Scientist: The target is an AMP-binding enzyme C-terminal domain-containing protein from Chloroflexota: MIVSGGENIYPKVIEEVLFKHPAVADAAVIGIPDQEWGEAVKAVVQLHKGASATENELIQHCRGQVGGFELPKSVDFTDTLPRNPSGKVLKRELREPYREGQGRRVAGS

The starting antibody Fv, numbered sequentially along its heavy (H:) and light (L:) chains, is: VH: EVQLQQSGAELVKPGASVKLSCTSSGFTIKDSYIQWVKQRPEEGLEWIGRINAYRGDAKYDPKFQGKATITVDTSSNTAYLQLNSLTSEDTALYYCTRESFDNPSKDIYWGQGTLVTVSA VL: DIQMTQSPASLSASVGETVTITCRASGNIDNGLSWFQQKQGKSPQLLVYSASKLADGVPSRFSGSGSGTQYSLKINSLQPEDFGTYYCQHFGLTSWTFGGGTKLEIK

Modelled complex:
């Protein structure tokens, strides 16, 4: 669960929409620290080999399919998403690089 | 062009209820927070609550819990404020505001206000 | 809950003067503060959001500043159209809180 702008946002809702895009092979949605929003919604996307899509294209793909309050604020691309043996995305690992670059750490975990 | 049109002035008796409307034009209400604000004569602004017009869930200042009910009808682009068990303390001007989900604090629009007068 | 203490409650100034209105929060609000102007008989209008960002169409003689718990609205070179009531507002994650207002009268 992500809390952005005082709203409870559920990554699965956004991930399901991202999976509908033909260029998207895999996706995970995380919250990263943000001064304006508390947390900002970020998508981390793996594209199919040889496919292309831009950050803006994927955000616009989500528009109208999720509420505007839960749209990704940014999209990062990766060659692979970290998963455990059961196939679950290791979102803690995805968040680490953005915590280092965003100032104050998210408290109380 | 975004506009918020509020319903006309109300004169009501103590103990009654009233339902005020706030109709959005130039944009779909589903992309918005709708806030309600009370202003008594010669007094400041007081936040009542808000509704996420996409989800339809409302949040209230504790002082208005039980007094106010905020709803939305997305098919008519209209938000509503119902006030129950009216007393003279409820005589006020009531504003709705619209904030976009993209830029809530920047993209804010106010309705013209609806005067509610509670009189015996 | 965050409380907003706005001062002064009223202010009288001449055209051309510079005035400052202040707002104190009971806790850190991380620049989650807006300033509104309300002219008599009109709806409030946004002047400043995120503590220091001017809303579209607001003259540059208005400026917001501050951080943490202390915030200010400054009006340089006061004009006749600037009279009215000014409110600070905390834009919280789940709620709004208004300051008590400052009535600005121009002589």
């Amino acid at each position: 669960m992500i809390v952005s702008g005082g709203e409870n946002i559920y990554p699965k809702v956004i991930e399901e929409v991202l999976f509908k895009h033909p260029a998207v092979a895999d996706a995970a949605v995380i919250g990263i620290p943000d001064q304006e929003w508390g947390e900002a919604v970020k998508a981390v996307v793996q594209l199919h080999k040889g496919a292309s899509a831009t950050e803006n294209e994927l955000i616009q793909h989500c528009r109208g399919q999720v509420g505007g309050f839960e749209l990704p604020k940014s999209v990062d691309f990766t060659d692979t998403l970290p998963r455990n043996p059961s196939g679950k995305v290791l979102k803690r690992e995805l968040r680490e690089p953005y915590r280092e670059g965003q100032g104050r750490r998210v408290a109380g975990s | 062009e975004v506009q918020l049109q509020q319903s006309g002035a109300e004169l009501v008796k103590p103990g009654a209820s009233v339902k005020l409307s706030c109709t959005s034009s130039g944009f779909t209400i589903k992309d918005s927070y709708i806030q309600w604000v009370k202003q008594r004569p010669e007094e400041g602004l007081e936040w009542i609550g808000r509704i996420n017009a996409y989800r339809g869930d409302a949040k209230y200042d504790p002082k208005f819990q039980g007094k106010a009910t905020i709803t939305v009808d997305t098919s008519s682009n209209t938000a509503y404020l119902q006030l129950n068990s009216l007393t003279s303390e409820d005589t006020a001007l009531y504003y709705c505001t619209r904030e976009s989900f993209d830029n809530p604090s920047k993209d804010i629009y106010w309705g013209q206000g609806t005067l509610v007068t509670v009189s015996a | 809950d965050i409380q907003m203490t706005q001062s002064p409650a009223s202010l009288s100034a001449s055209v051309g003067e510079t005035v400052t209105i202040t707002c104190r929060a009971s806790g850190n609000i991380d620049n989650g503060l807006s300033w509104f102007q309300q002219k008599q008989g009109k709806s409030p209008q946004l002047l400043v959001y995120s503590a220091s960002k001017l809303a579209d169409g607001v003259p540059s003689r208005f400026s917001g500043s501050g951080s943490g718990t202390q915030y200010s609205l400054k009006i340089n070179s006061l004009q006749p159209e600037d009279f009215g009531t000014y409110y600070c507002q905390h834009f919280g994650l789940t709620s709004w809180t208004f300051g008590g207002g400052t009535k600005l009268e121009i002589k």

All structures and effects on binding here are computed predictions, not laboratory measurements.

What happens with H:E99Q and H:P104R, both in CDR-H3?

Colleague: Predicted affinity rises, and both are carried forward. H:P104 rests against target W37; arginine keeps that contact and reaches the backbone of target G5 with a hydrogen bond, which proline's side chain cannot make. H:E99 has no stable contact, and glutamine only grazes W37. Nearby, L:D30 meets target Q35, while L:L93 loses its side-chain contact with G5. The arginine looks the likelier contributor, but the mutations arrive together.

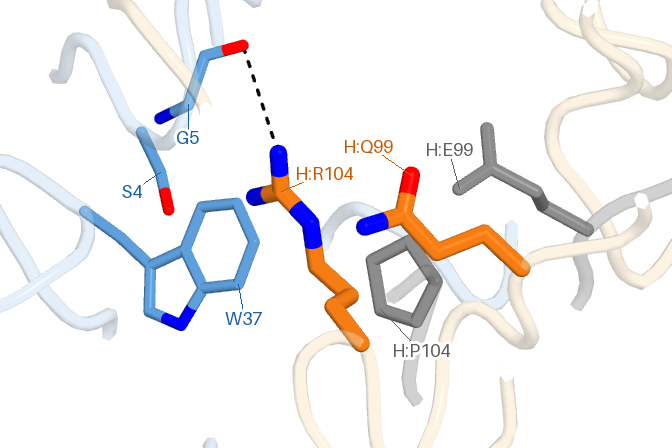
H:P104R and H:E99Q near target S4, G5 and W37, with old side chains gray, new ones orange and target residues blue. Only one of the repeated predictions is pictured each time, with dashes for its possible hydrogen bonds; the discussion ignores those that don't recur across predictions.

Scientist: How about H:F101I in CDR-H3 with L:L93G in CDR-L3?

Colleague: The calculation strongly disfavors this mutant and cannot place it reliably. In the running best, H:F101 lies against G68 and F69 in a target helix, and L:L93 shares a backbone hydrogen bond with target G6. Isoleucine may cover the helix less well than a flat ring, or glycine may loosen CDR-L3.

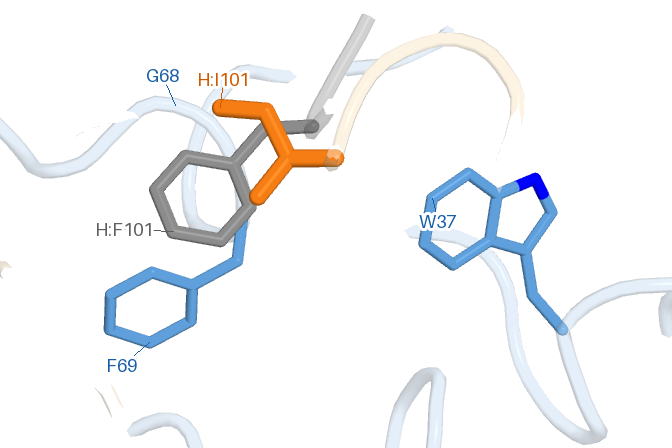
H:F101I beside target W37, G68 and F69.

Scientist: And H:R50L in CDR-H2 with L:G92T in CDR-L3?

Colleague: That is a large predicted loss, with no dependable bound structure. H:R50 forms a salt bridge with target E7 and a hydrogen bond to the G5 backbone, and leucine can supply neither. L:G92 has no consistent contact, although threonine there might strain the loop.

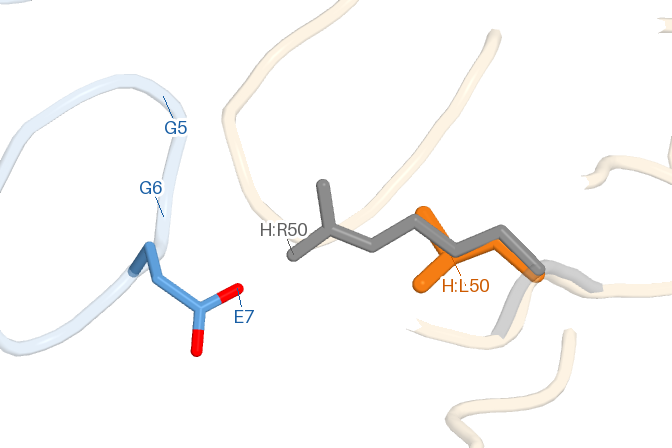
H:R50L, overlaid on the earlier design's pose, with target G5, G6 and E7.

Scientist: What does H:R55D do by itself in CDR-H2?

Colleague: By the model, the antibody is far less likely to bind, and its placement becomes uncertain. H:R55 pairs with target E7, donates a hydrogen bond to the N8 backbone and leans on F69. Aspartate is short and negative, so it probably forfeits these contacts and repels E7, which already has H:D57 nearby.

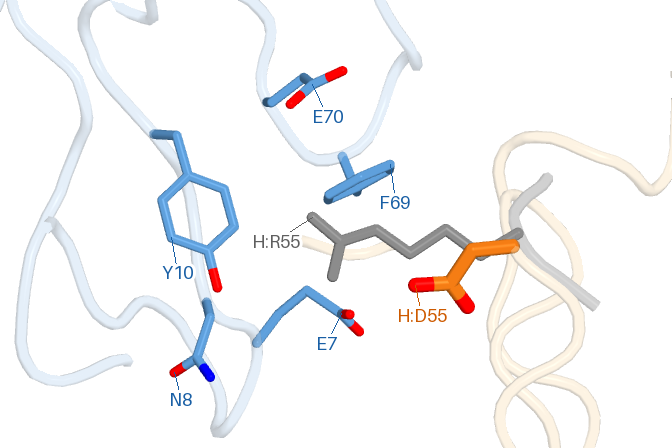
H:R55D, overlaid on the earlier design's pose, near target E7, N8 and F69.

Scientist: What about H:R55Q together with H:R104H?

Colleague: Predicted affinity falls sharply, and no reliable complex emerges. Glutamine cannot form the salt bridge to target E7, and histidine may be too short for the hydrogen bond H:R104 makes to G5. Both replacements of H:R55 remove a long, positive side chain, though here the histidine may share the blame.

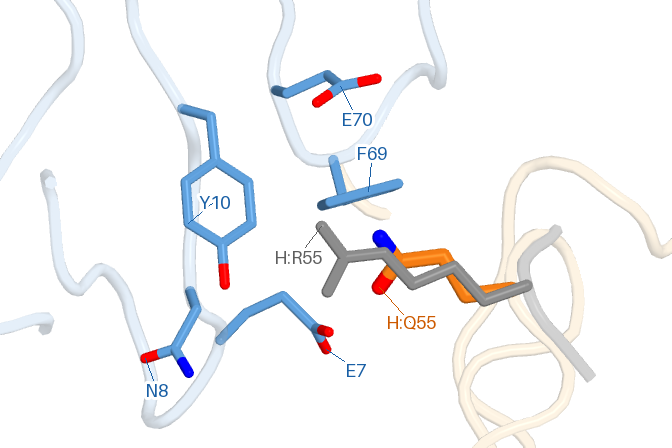
H:R55Q, overlaid on the earlier design's pose, near target E7, N8 and F69.

Scientist: How does H:S105N fare in CDR-H3?

Colleague: The modelled interaction is about as strong as before, so serine stays. Its hydrogen bond to target E36 gives way to simple contact from asparagine, while H:R104 moves against E36 and bonds to its backbone. These changes may cancel.

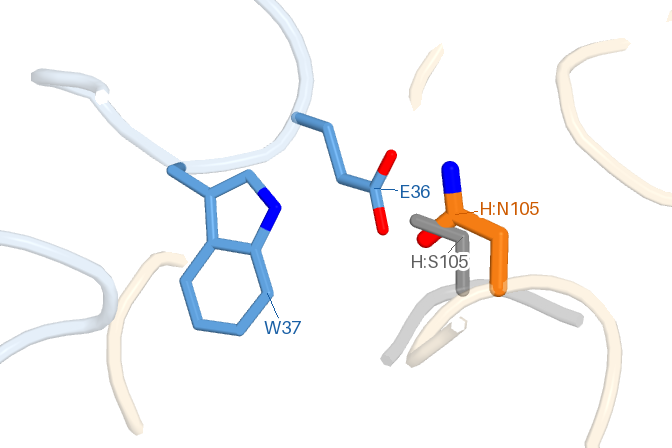
H:S105N beside target E36 and W37.

Scientist: What comes of H:D102E in CDR-H3 with L:T94V in CDR-L3?

Colleague: The calculation favors the pair, and it becomes the running best. The mutated residues' contacts don't explain why: H:D102 has a salt bridge to target R63, which glutamate only brushes, and valine, like threonine, just skims target G6. The benefit may be indirect, since H:R104 gains a hydrogen bond to the E36 backbone and L:L93 returns to G5.

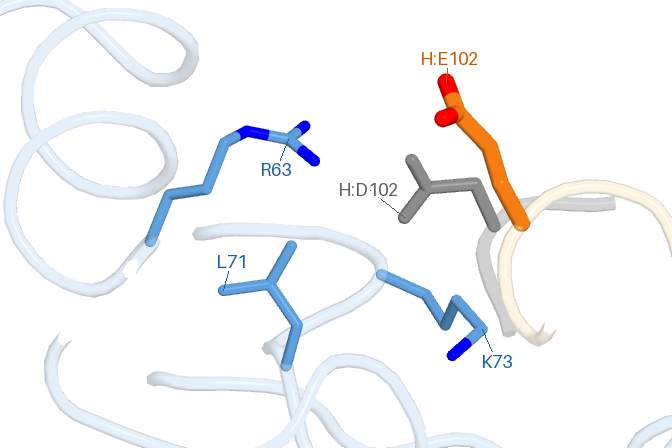
H:D102E near target R63, L71 and K73.

Scientist: What about L:D30Q in CDR-L1?

Colleague: Predicted affinity hardly moves, and the mutation is not kept. L:D30 touches target Q35 and makes a hydrogen bond with it involving the backbone. Glutamine keeps only the contact, suggesting that this bond contributes little.

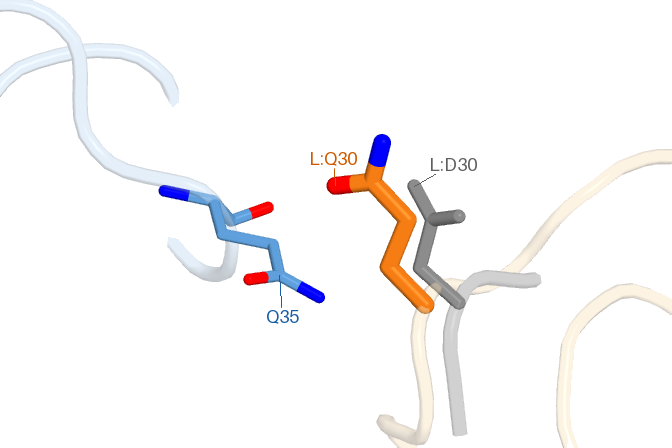
L:D30Q beside target Q35.

Scientist: And H:K30R in CDR-H1 with H:R104P, which restores the starting proline?

Colleague: The modelled interaction gets weaker. Neither lysine nor arginine at H:30 engages the target consistently. Proline at H:104 still meets target W37 but loses arginine's hydrogen bond to the E36 backbone, and a new contact between L:F91 and W37 does not compensate. The lost arginine is the more plausible cause.

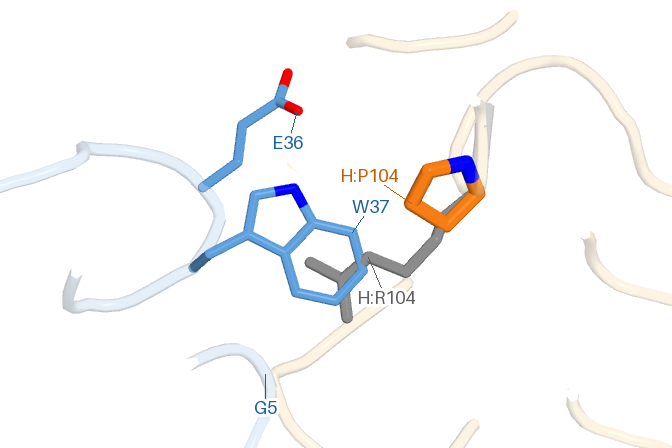
H:R104P near target G5, E36 and W37.

Scientist: What does L:D30N do?

Colleague: It is essentially neutral in the calculation, so the running best stands. Like glutamine, asparagine stays against target Q35 without the hydrogen bond. The negative charge at L:30 seems dispensable.

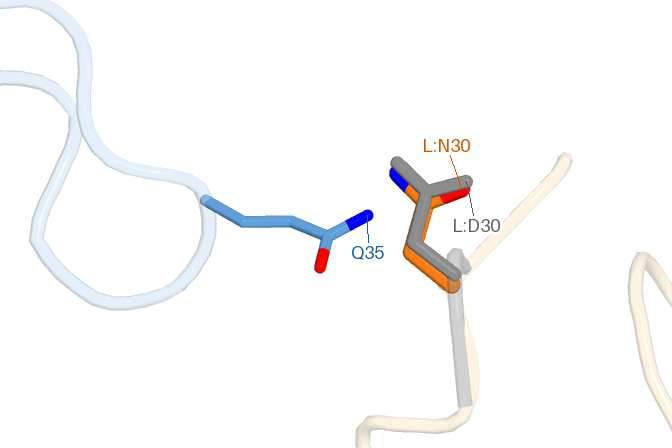
L:D30N beside target Q35.

Scientist: How about H:Y54F in CDR-H2 with H:E102R?

Colleague: This mutant is strongly disfavored by the calculation. Phenylalanine preserves tyrosine's contacts with target V66, G67 and F69. Arginine at H:102, however, puts a positive charge next to target R63, where glutamate offered a complementary one. Repulsion is the likelier explanation, though the missing tyrosine hydroxyl is not tested alone.

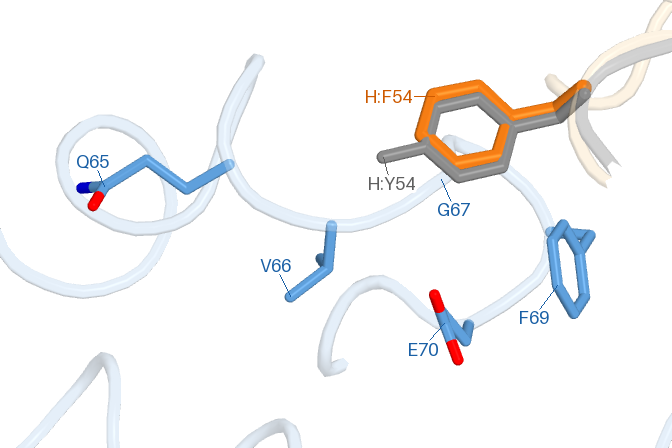
H:Y54F near target V66, G67 and F69.

Scientist: What if L:D30N is combined with L:L93S?

Colleague: That gives a predicted gain, and both join the running best. L:N30 again just touches target Q35. Leucine at L:93 lies against target G5 and W37, whereas serine only grazes G5 and G6. Meanwhile, H:R104 trades its hydrogen bond to the E36 backbone for one to target S4, L:S50 bonds to E36, and L:F91 settles against E36, although H:N52 loses some contact with E7. Since L:D30N alone is neutral, the serine probably drives the gain, perhaps by letting its neighbors rearrange.

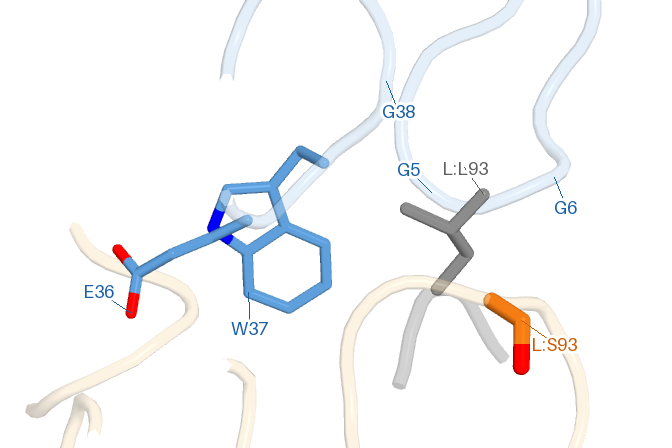
L:L93S near target G5, G6, E36 and W37.

Scientist: What happens with H:Y54L and H:K59Y, both in CDR-H2?

Colleague: Predicted affinity drops steeply, and the model finds no trustworthy arrangement. The mutant gives up the ring covering target V66, G67 and F69, along with the lysine that donates a hydrogen bond to the G6 backbone. Either loss could matter.

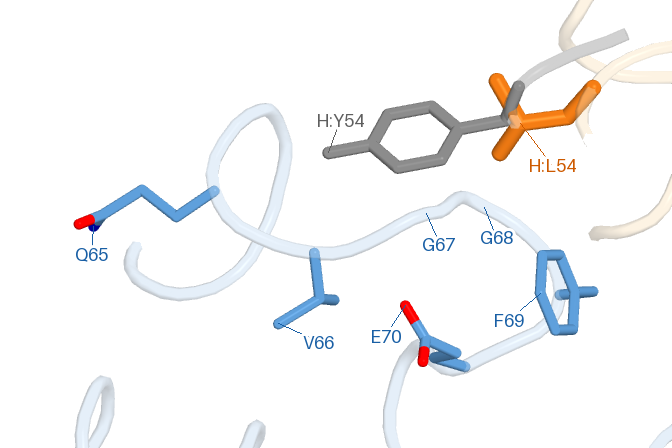
H:Y54L near target V66, G67 and F69.

Scientist: And H:Y54G with L:G32S in CDR-L1?

Colleague: The model makes binding much less likely and leaves the complex unresolved. Glycine at H:54 has no side chain to cover the target's V66, G67 and F69. L:G32 only brushes target E36, but serine might crowd that spot, so the cause remains ambiguous.

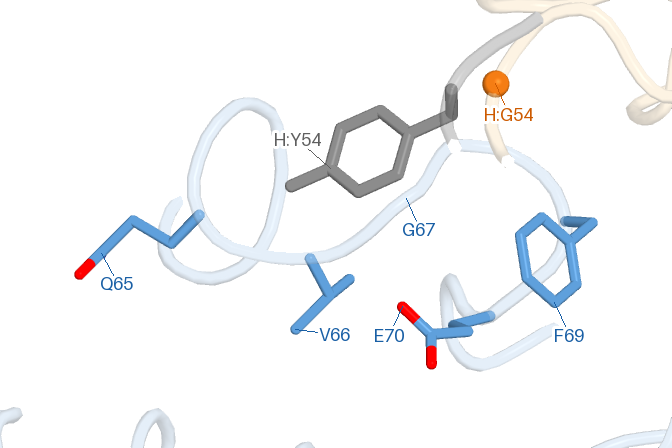
H:Y54G near target V66, G67 and F69.

Scientist: What about H:Y54L with H:S105Y?

Colleague: The modelled interaction gets much weaker. Leucine holds on to target G67 and F69 but loses V66. H:S105 now has a hydrogen bond to target W37, which tyrosine replaces with contact against E36. The bond from H:R104 to S4 disappears, as do the contacts of L:S50 and L:F91 with E36. Too little bulk at H:54 and too much at H:105 may both contribute.

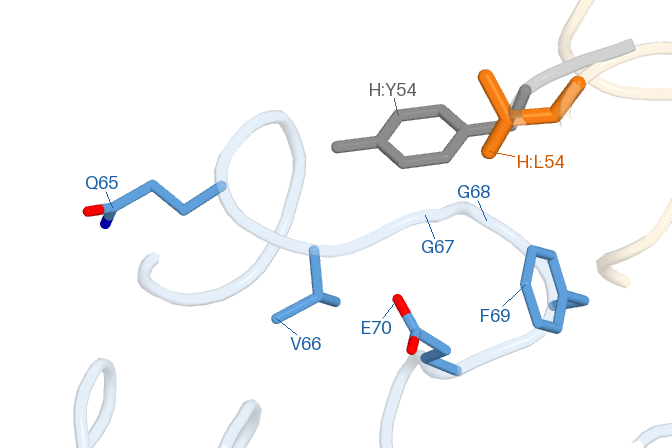
H:Y54L with target V66, G67, G68 and F69.

Scientist: How does L:F91Y fare in CDR-L3?

Colleague: Predicted affinity rises, and the mutation is kept. Tyrosine retains phenylalanine's contacts with target E36 and W37 and adds a hydrogen bond to E36. As this is the only mutation, the gain most likely comes from the added hydroxyl finding a partner while the ring stays in place.

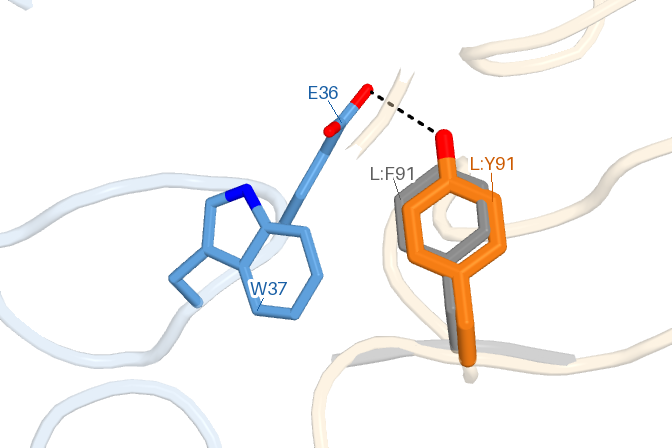
L:F91Y beside target E36 and W37.

Scientist: Which design comes out best overall?

Colleague: That last mutant, which the calculation strongly favors over the start, with a confidently modelled interface. It carries H:E99Q, H:D102E, H:P104R, L:D30N, L:F91Y, L:L93S and L:T94V.

Its sequence is: VH: EVQLQQSGAELVKPGASVKLSCTSSGFTIKDSYIQWVKQRPEEGLEWIGRINAYRGDAKYDPKFQGKATITVDTSSNTAYLQLNSLTSEDTALYYCTRQSFENRSKDIYWGQGTLVTVSA VL: DIQMTQSPASLSASVGETVTITCRASGNINNGLSWFQQKQGKSPQLLVYSASKLADGVPSRFSGSGSGTQYSLKINSLQPEDFGTYYCQHYGSVSWTFGGGTKLEIK

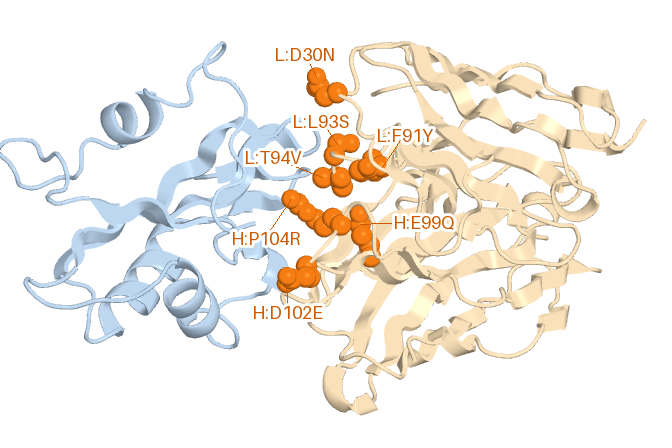
The whole final complex, with the target pale blue, the binder pale orange and side chains that differ from the start as orange spheres.

Scientist: So what does this target want from a binder?

Colleague: The predictions favor positive charges and hydrogen-bond donors around target E7: H:R50 and H:R55 form salt bridges, H:Y33 and H:N52 add hydrogen bonds, and H:K59 holds the neighboring G6 backbone. They favor aromatic rings at H:54 and H:101 over the target surface from V66 to F69, and an acid at H:102, where glutamate forms a salt bridge with target R63 in the final model.

Around target S4, E36 and W37, they favor side chains that combine close contact with hydrogen bonding, namely H:R104 and L:Y91, with small serines at H:105 and L:93. L:30 tolerates aspartate, asparagine or glutamine.

The mutations to avoid are those that remove the arginines facing E7, put a positive charge beside R63, replace the rings at H:54 or H:101, or place a bulky residue at H:105. Of these warnings, only the one for H:R55 rests on a single mutation; the others are inferred from pairs.